# A minibinder against an Enterococcus DUF3788 protein

The binder covers a stretch of strands on its target, a DUF3788 family protein from Enterococcus, along with neighboring loops and helices. This surface is rich in arginine and lysine and also presents histidines, a tryptophan and a few acidic side chains.

Target sequence: MSKEIKSYDEVKTMLGSASEAWEMLVGYIRNYYIMDELWAEGNPNHKHYHNLRFRRGGKTLITLSIRQGYFIASIVLGKRERETFEEERELLSKKVGYIYDQAKTYHDGKWLGFDIYDNSLCEDIIRLLSIKRKPNRKILPDDRDKSGQLDLGMSHEEITTCLFQ

Starting binder, 87 residues: GLTEEERERLIDLFNFDEREYYDFMYAIFKRRGLEKGYLLFSEAMPTDDEEALAEIAAKARAEGLAKYYELYLANQKSIEAALEFFN

This is the structural model for those sequences.
């Protein structure tokens, strides 16, 4: 068993019952998005928490910050993405709408944070990701000379149905 | 250029407090007289919407800020690029 495998097992231990949601969201992003993954090793002496960020083109899609027994999913929405959120608000849970309405908007966007203890918010997070950026992982082997975007041929509803059946 | 303390703070914030990282970058841009360029592209920072990015690029060209847009995007790709920009 390699040291990297034991390090992942340590993450699962920290997350506890939240580990299923972590695996679902990380697996979803890896399957449907082309992103760089940036791991930052925390330091408890500085209150730095372990986190995993998915970034591309200098833009962060989502940050997953590890706590004891849960993680925080952080998503930033620009102006156009906030407009799309308002158009799709009724498709999201009331809890997500409340968190959105309370979140502060800075000059670099509206910063949403979600405490994830289990799968209950995963469908909402997946929709927020599509509001921010449509899935862009290419499925076909011969498609990499296109714009570099993944074309799944699936709507948000189709992807969500596949994941939450 | 950047003091050693500022450099260490940028690295720390990039890794552990991205909200504050961008706030500190904004302060540095403002101190260097680049606030207008930063503010023009602040809405581009979180979005991958190609139409929105094209509109911002057109505004940058009209206002003589296209160089700053390209430099800003390059500096957002890594902490190494950001540190190089501010030296």

Initially, binder helix 1 lies against target residues 40–42, H48 and R53. Helix 2 meets target R55, D108 and W111, while helix 3 and the following loop reach target H107, K59, K132 and R133. Helices 4 and 5 add a few contacts. Every structure and every verdict on binding here comes from computation, not experiment.

Each variant is built on the running best, at first the starting design, and compared with it. All swaps are in the binder, and target residues are marked as such.

## Variant 1: Y26I, A44Q, A52Q

Q: What happens with isoleucine at 26 and glutamines at 44 and 52?

A: Predicted affinity is far lower. Y26 rested on target H107, A52 on target R80, and the A44 backbone hydrogen-bonded to target K59. The variant cannot be placed reliably, so crowding by the glutamines is only a possibility.

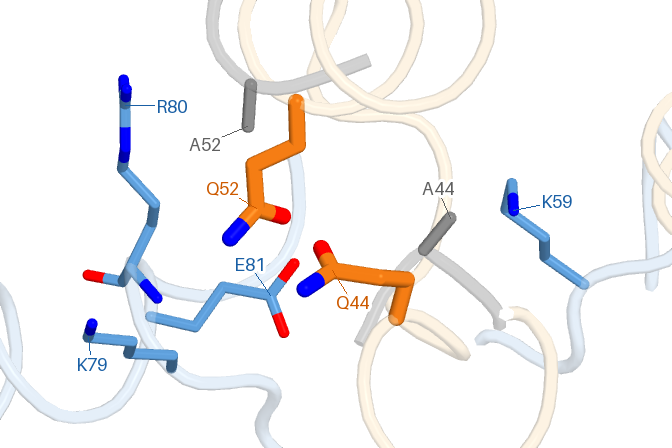
A44Q and A52Q overlaid on the earlier pose near target K59 and R80, with old side chains gray, new ones orange and target residues blue. Here and below, any dashes link polar atoms that lie close in one sampled model; the text goes by what most predictions agree on, which may be fewer bonds.

## Variant 2: D12E, F24L, S42A

Q: How does a longer acid at 12 fare with smaller residues at 24 and 42?

A: Predicted affinity is higher, and this becomes the running best. E12 keeps the hydrogen bond to target H48 and also lies against it, plausibly through its extra reach. A42 gives up serine's bond to the target H107 backbone but touches both target H107 and D108. Position 24 makes no lasting contact either way. No single swap can be credited.

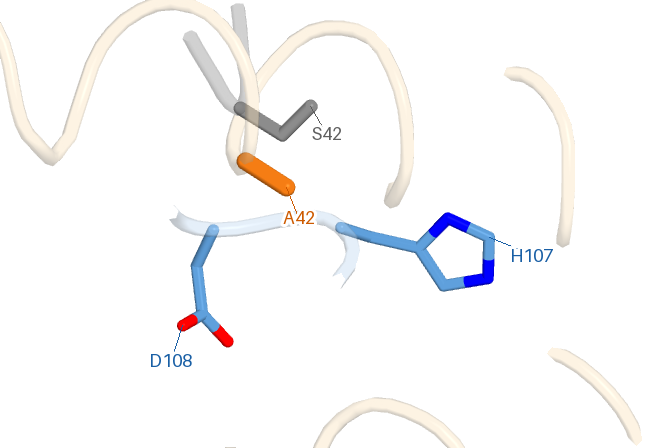
S42A beside target H107 and D108.

## Variant 3: E43K, A52S, L53R

Q: What follows from two new positive charges and a serine?

A: The calculation strongly disfavors them, and no dependable pose emerges. E43 and L53 only grazed target H107 and K59, while A52 touched target R80. Added positive charge may suit this basic surface poorly.

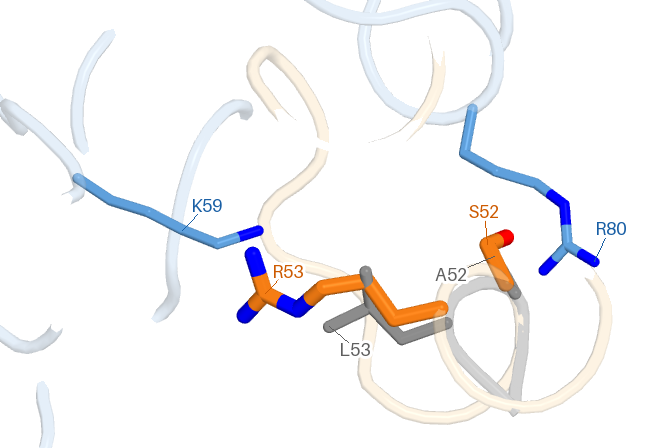
L53R and A52S overlaid on the earlier pose near target K59 and R80.

## Variant 4: F14W, D48M, N75V

Q: What do tryptophan, methionine and valine do here?

A: The variant is expected to be a much weaker binder. W14 keeps phenylalanine's contacts. M48 touches more of the target but forfeits the salt bridge to target R133, and V75 loses asparagine's bond to the target G58 backbone. The binder shifts, and broader nonpolar contact apparently fails to compensate.

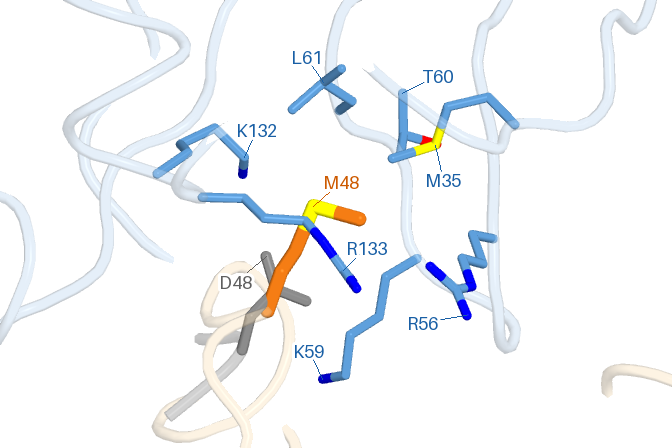
D48M among target M35, K59, K132 and R133.

## Variant 5: F16R, A42S

Q: What if 16 becomes arginine and 42 returns to serine?

A: The predicted effect is strongly negative. F16 nestled against target A40, E41, G42 and H48, whereas R16 offers only a salt bridge to target E41. The binder moves, the S42 backbone bonds to target K59, and E12 leaves target H48. A flat ring may fit this patch better.

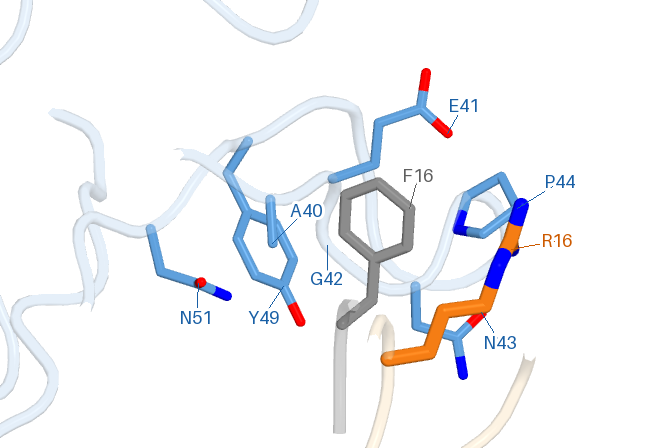
F16R near target A40, E41 and G42.

## Variant 6: E18L, A42Y

Q: How do leucine at 18 and tyrosine at 42 fare?

A: Predicted affinity falls sharply, with no trustworthy pose. Leucine cannot reproduce the salt bridges from E18 to target R53 and R55, or its hydrogen bond to target T60. Tyrosine may also be too large where A42 met target H107 and D108.

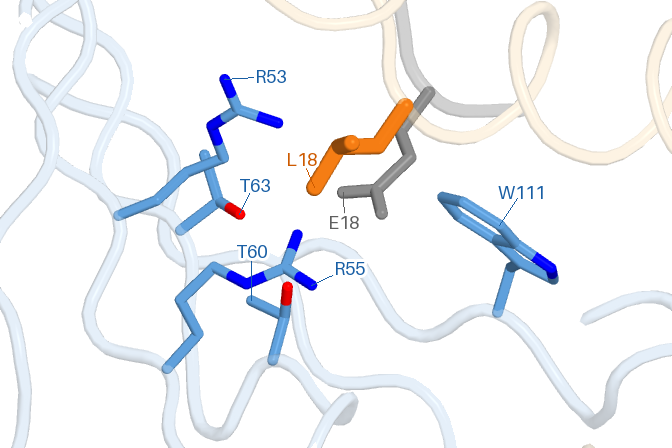
E18L with target R53, R55, T60 and W111.

## Variant 7: A44K, A52I

Q: What if two alanines become lysine and isoleucine?

A: This pair is heavily disfavored by the calculation. The A44 backbone bonded to target K59, and A52 touched target R80. Bulk or charge could be responsible, but the variant's placement is too uncertain to tell.

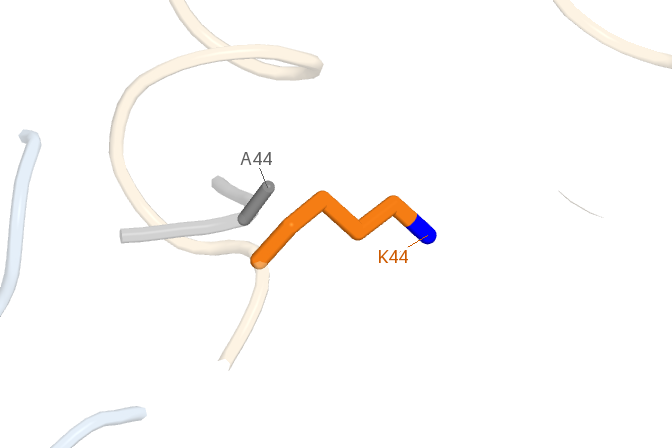
A44K, with no target residue close enough to draw.

## Variant 8: A44N, P46E

Q: What do asparagine and glutamate do where helix 3 ends?

A: A much weaker binder is expected. P46 sat against target G78 and D108 and bonded through its backbone to target K132. E46 instead forms a salt bridge with that lysine, while N44 loses the backbone bond to target K59. The pose changes, perhaps because proline helped shape the loop.

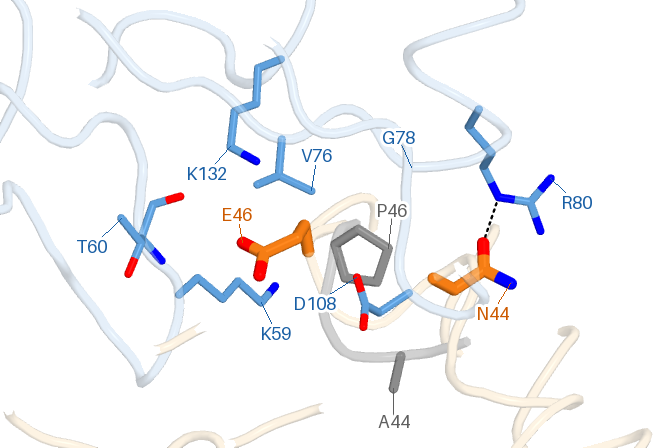
P46E and A44N near target K59, G78, D108 and K132.

## Variant 9: F16R, A42S, Q76D

Q: What happens when Q76D accompanies F16R and A42S?

A: Predicted affinity is far lower. In a displaced pose, R16 trades phenylalanine's contacts for target P44, and the S42 backbone bonds to target K59. D76 retains glutamine's bond to the target G57 backbone but sits near target D36, where like charges probably repel.

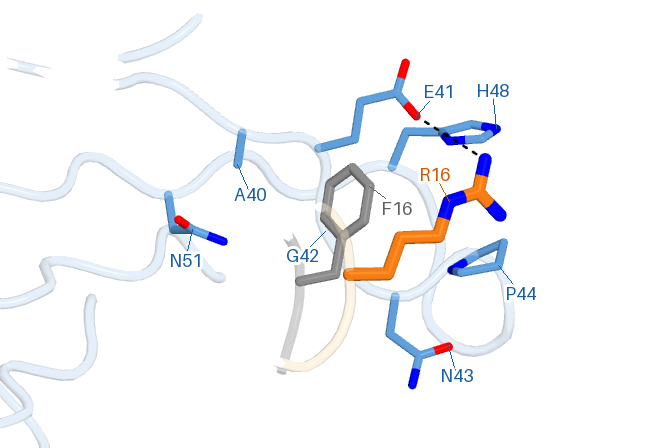
F16R near target E41, G42, P44 and H48.

## Variant 10: F16E, Y22F, A42S

Q: How does an acid at 16 fare alongside Y22F and A42S?

A: The calculation strongly disfavors the combination. The binder shifts, and E16 merely brushes target E41 and N43. F22 keeps tyrosine's contact with target D108 but loses target W111, while S42 regains its bond to the target H107 backbone. Lost aromatic packing is a plausible cause.

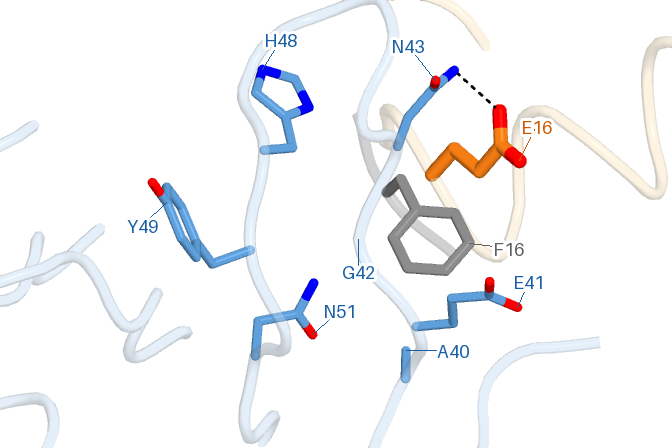
F16E near target A40, E41, N43 and H48.

## Variant 11: R19H, D23G, D48E

Q: What comes of histidine at 19, glycine at 23 and glutamate at 48?

A: Predicted affinity is lower. H19 still touches target Y106 and W111 but lacks arginine's salt bridge to target D108. G23 drops a faint contact with target Y106 and may loosen helix 2. E48 preserves the salt bridge to target R133, though not the packing.

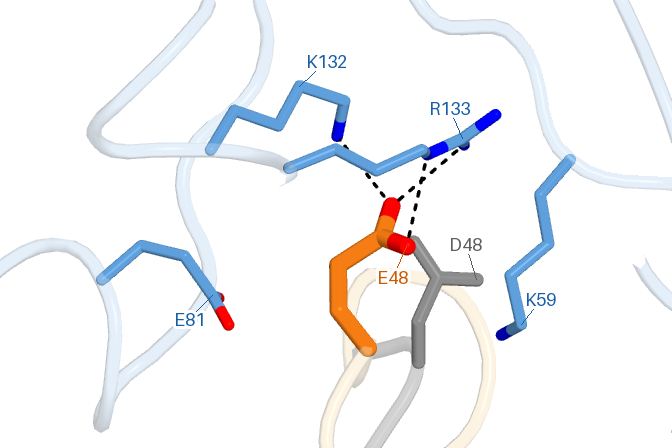
D48E beside target K132 and R133.

## Variant 12: Y22Q, Y26W

Q: What if two helix 2 tyrosines become glutamine and tryptophan?

A: The predicted effect is large and negative. Q22 still meets target D108 and W111, and W26 still meets target H107, so local contacts explain little. Elsewhere, the repositioned binder pulls P46 off target G78 and D108.

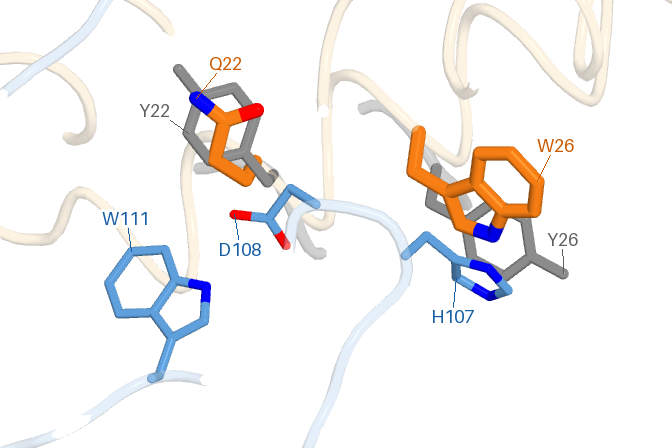
Y22Q and Y26W with target H107, D108 and W111.

## Variant 13: Y22K, E43Y, L53V

Q: How do lysine at 22, tyrosine at 43 and valine at 53 fare?

A: This is expected to be a far weaker binder, and its pose is unresolved. Y22 lay against target D108 and W111, whereas E43 and L53 made only glancing contacts. Losing the ring at 22 is one possible cause.

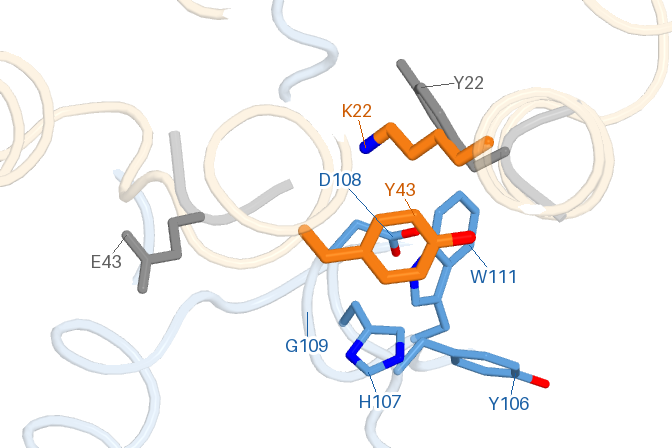
E43Y and Y22K overlaid on the earlier pose near target H107, D108 and W111.

## Variant 14: R19S, M45S

Q: What happens when two long side chains become serine?

A: Predicted affinity drops steeply, and no reliable placement is found. Serine probably cannot replace the packing of R19 against target Y106 and W111, and it has no charge for target D108. M45 had only skimmed target G58 and K59.

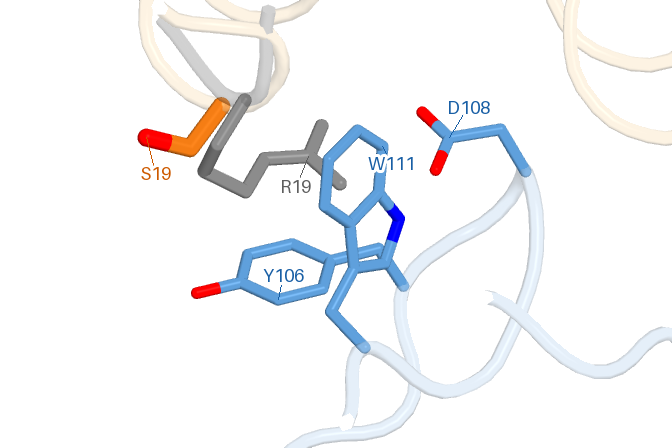
R19S overlaid on the earlier pose near target Y106, D108 and W111.

## Variant 15: L40I, T47S

Q: What do isoleucine at 40 and serine at 47 do?

A: The calculation favors them, and both join the running best. Like threonine, S47 bonds to target E81 and, through its backbone, to target K59. Position 40 has no persistent target contact before or after. The benefit may be indirect: E43 gains a bond to the target K79 backbone and a salt bridge to target R82, and M45 settles against target W111, although Y72 leaves target K59.

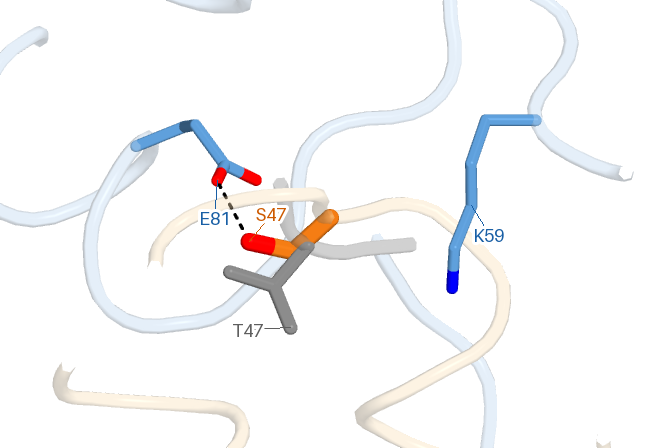
T47S with target K59 and E81.

## Variant 16: Y22A, P46F

Q: What if an aromatic ring leaves 22 and another arrives at 46?

A: Predicted affinity is much lower. A22 touches target H107 instead of target W111. F46 reaches that tryptophan and forms a backbone bond with target G78, but loses the one to target K132. The binder shifts and helix 1 sheds contacts, suggesting that the new ring is no substitute.

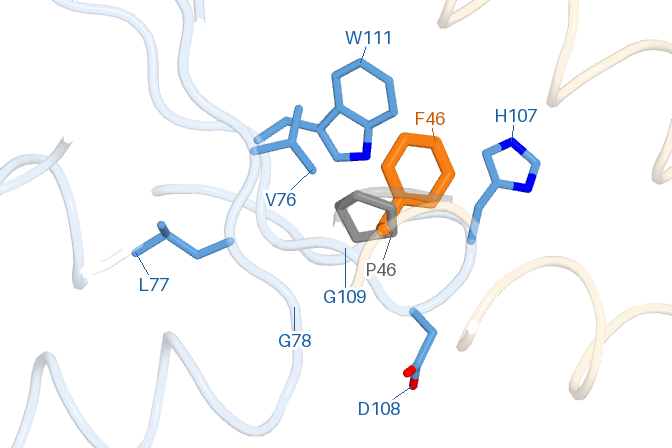
P46F among target V76, G78, H107 and W111.

## Variant 17: L2F, R31A, E43R

Q: How does a charge reversal at 43 fare with L2F and R31A?

A: The predicted effect is strongly negative. Positions 2 and 31 have no stable target contact in either design. R43 loses glutamate's links to target K79 and R82 and only grazes target H107 in an altered pose. Charge repulsion may contribute.

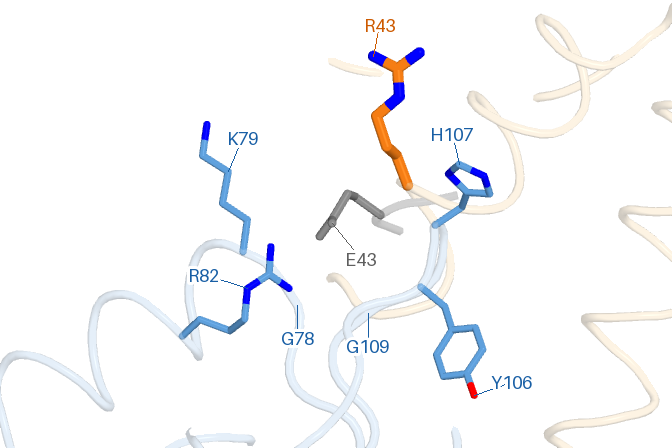
E43R near target K79, R82 and H107.

## Variant 18: F16V, D49E

Q: What follows from valine at 16 and a longer acid at 49?

A: A far weaker binder is expected. E49 keeps the salt bridge to target R80. V16 leaves phenylalanine's patch for target H46 and a backbone bond to target N51, while E12 loses target H48. Valine may be too small to hold helix 1 in place.

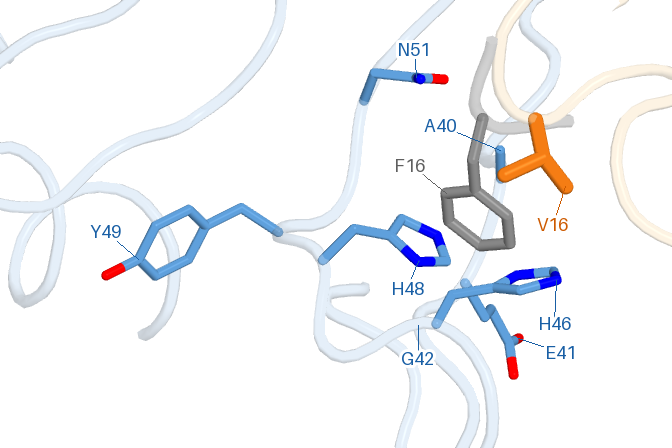
F16V near target A40, H46, H48 and N51.

## The overall best design

Variant 15 is the overall best, carrying D12E, F24L, L40I, S42A and T47S. Its predicted affinity is far higher than the starting design's, and its interface is modelled with confidence.

Final sequence: GLTEEERERLIELFNFDEREYYDLMYAIFKRRGLEKGYLIFAEAMPSDDEEALAEIAAKARAEGLAKYYELYLANQKSIEAALEFFN

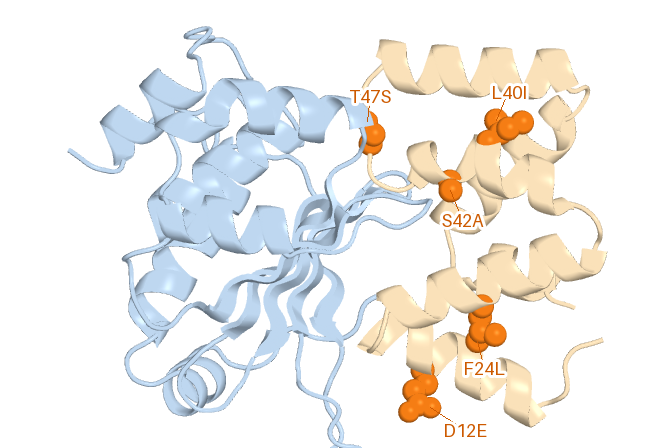
The final complex, with the target pale blue, the binder pale orange and side chains that differ from the start as orange spheres.

## What this target wants from a binder

Because swaps always came in groups, these preferences are inferences. The predictions favor aromatic rings at two binder positions: F16 against target residues 40–42 and H48, and Y22 against target W111. They also favor compact residues around the end of helix 3, with A42 against target H107, P46 against target residues 76–78, and the A44 and S47 backbones bonding to target K59.

Around this packing, the predictions favor matched polar partners. Binder acids E18, E43, D48 and D49 pair with target R55, R82, R133 and R80 respectively. Binder R19 pairs with target D108, and binder E12 hydrogen-bonds to target H48.

The calculations argue against replacing binder F16, Y22 or P46, enlarging A44, putting positive charge at 43, or removing the charges at 18, 19 and 48. A new local contact is not enough: variants that gained one while displacing the binder were all predicted to bind much more weakly.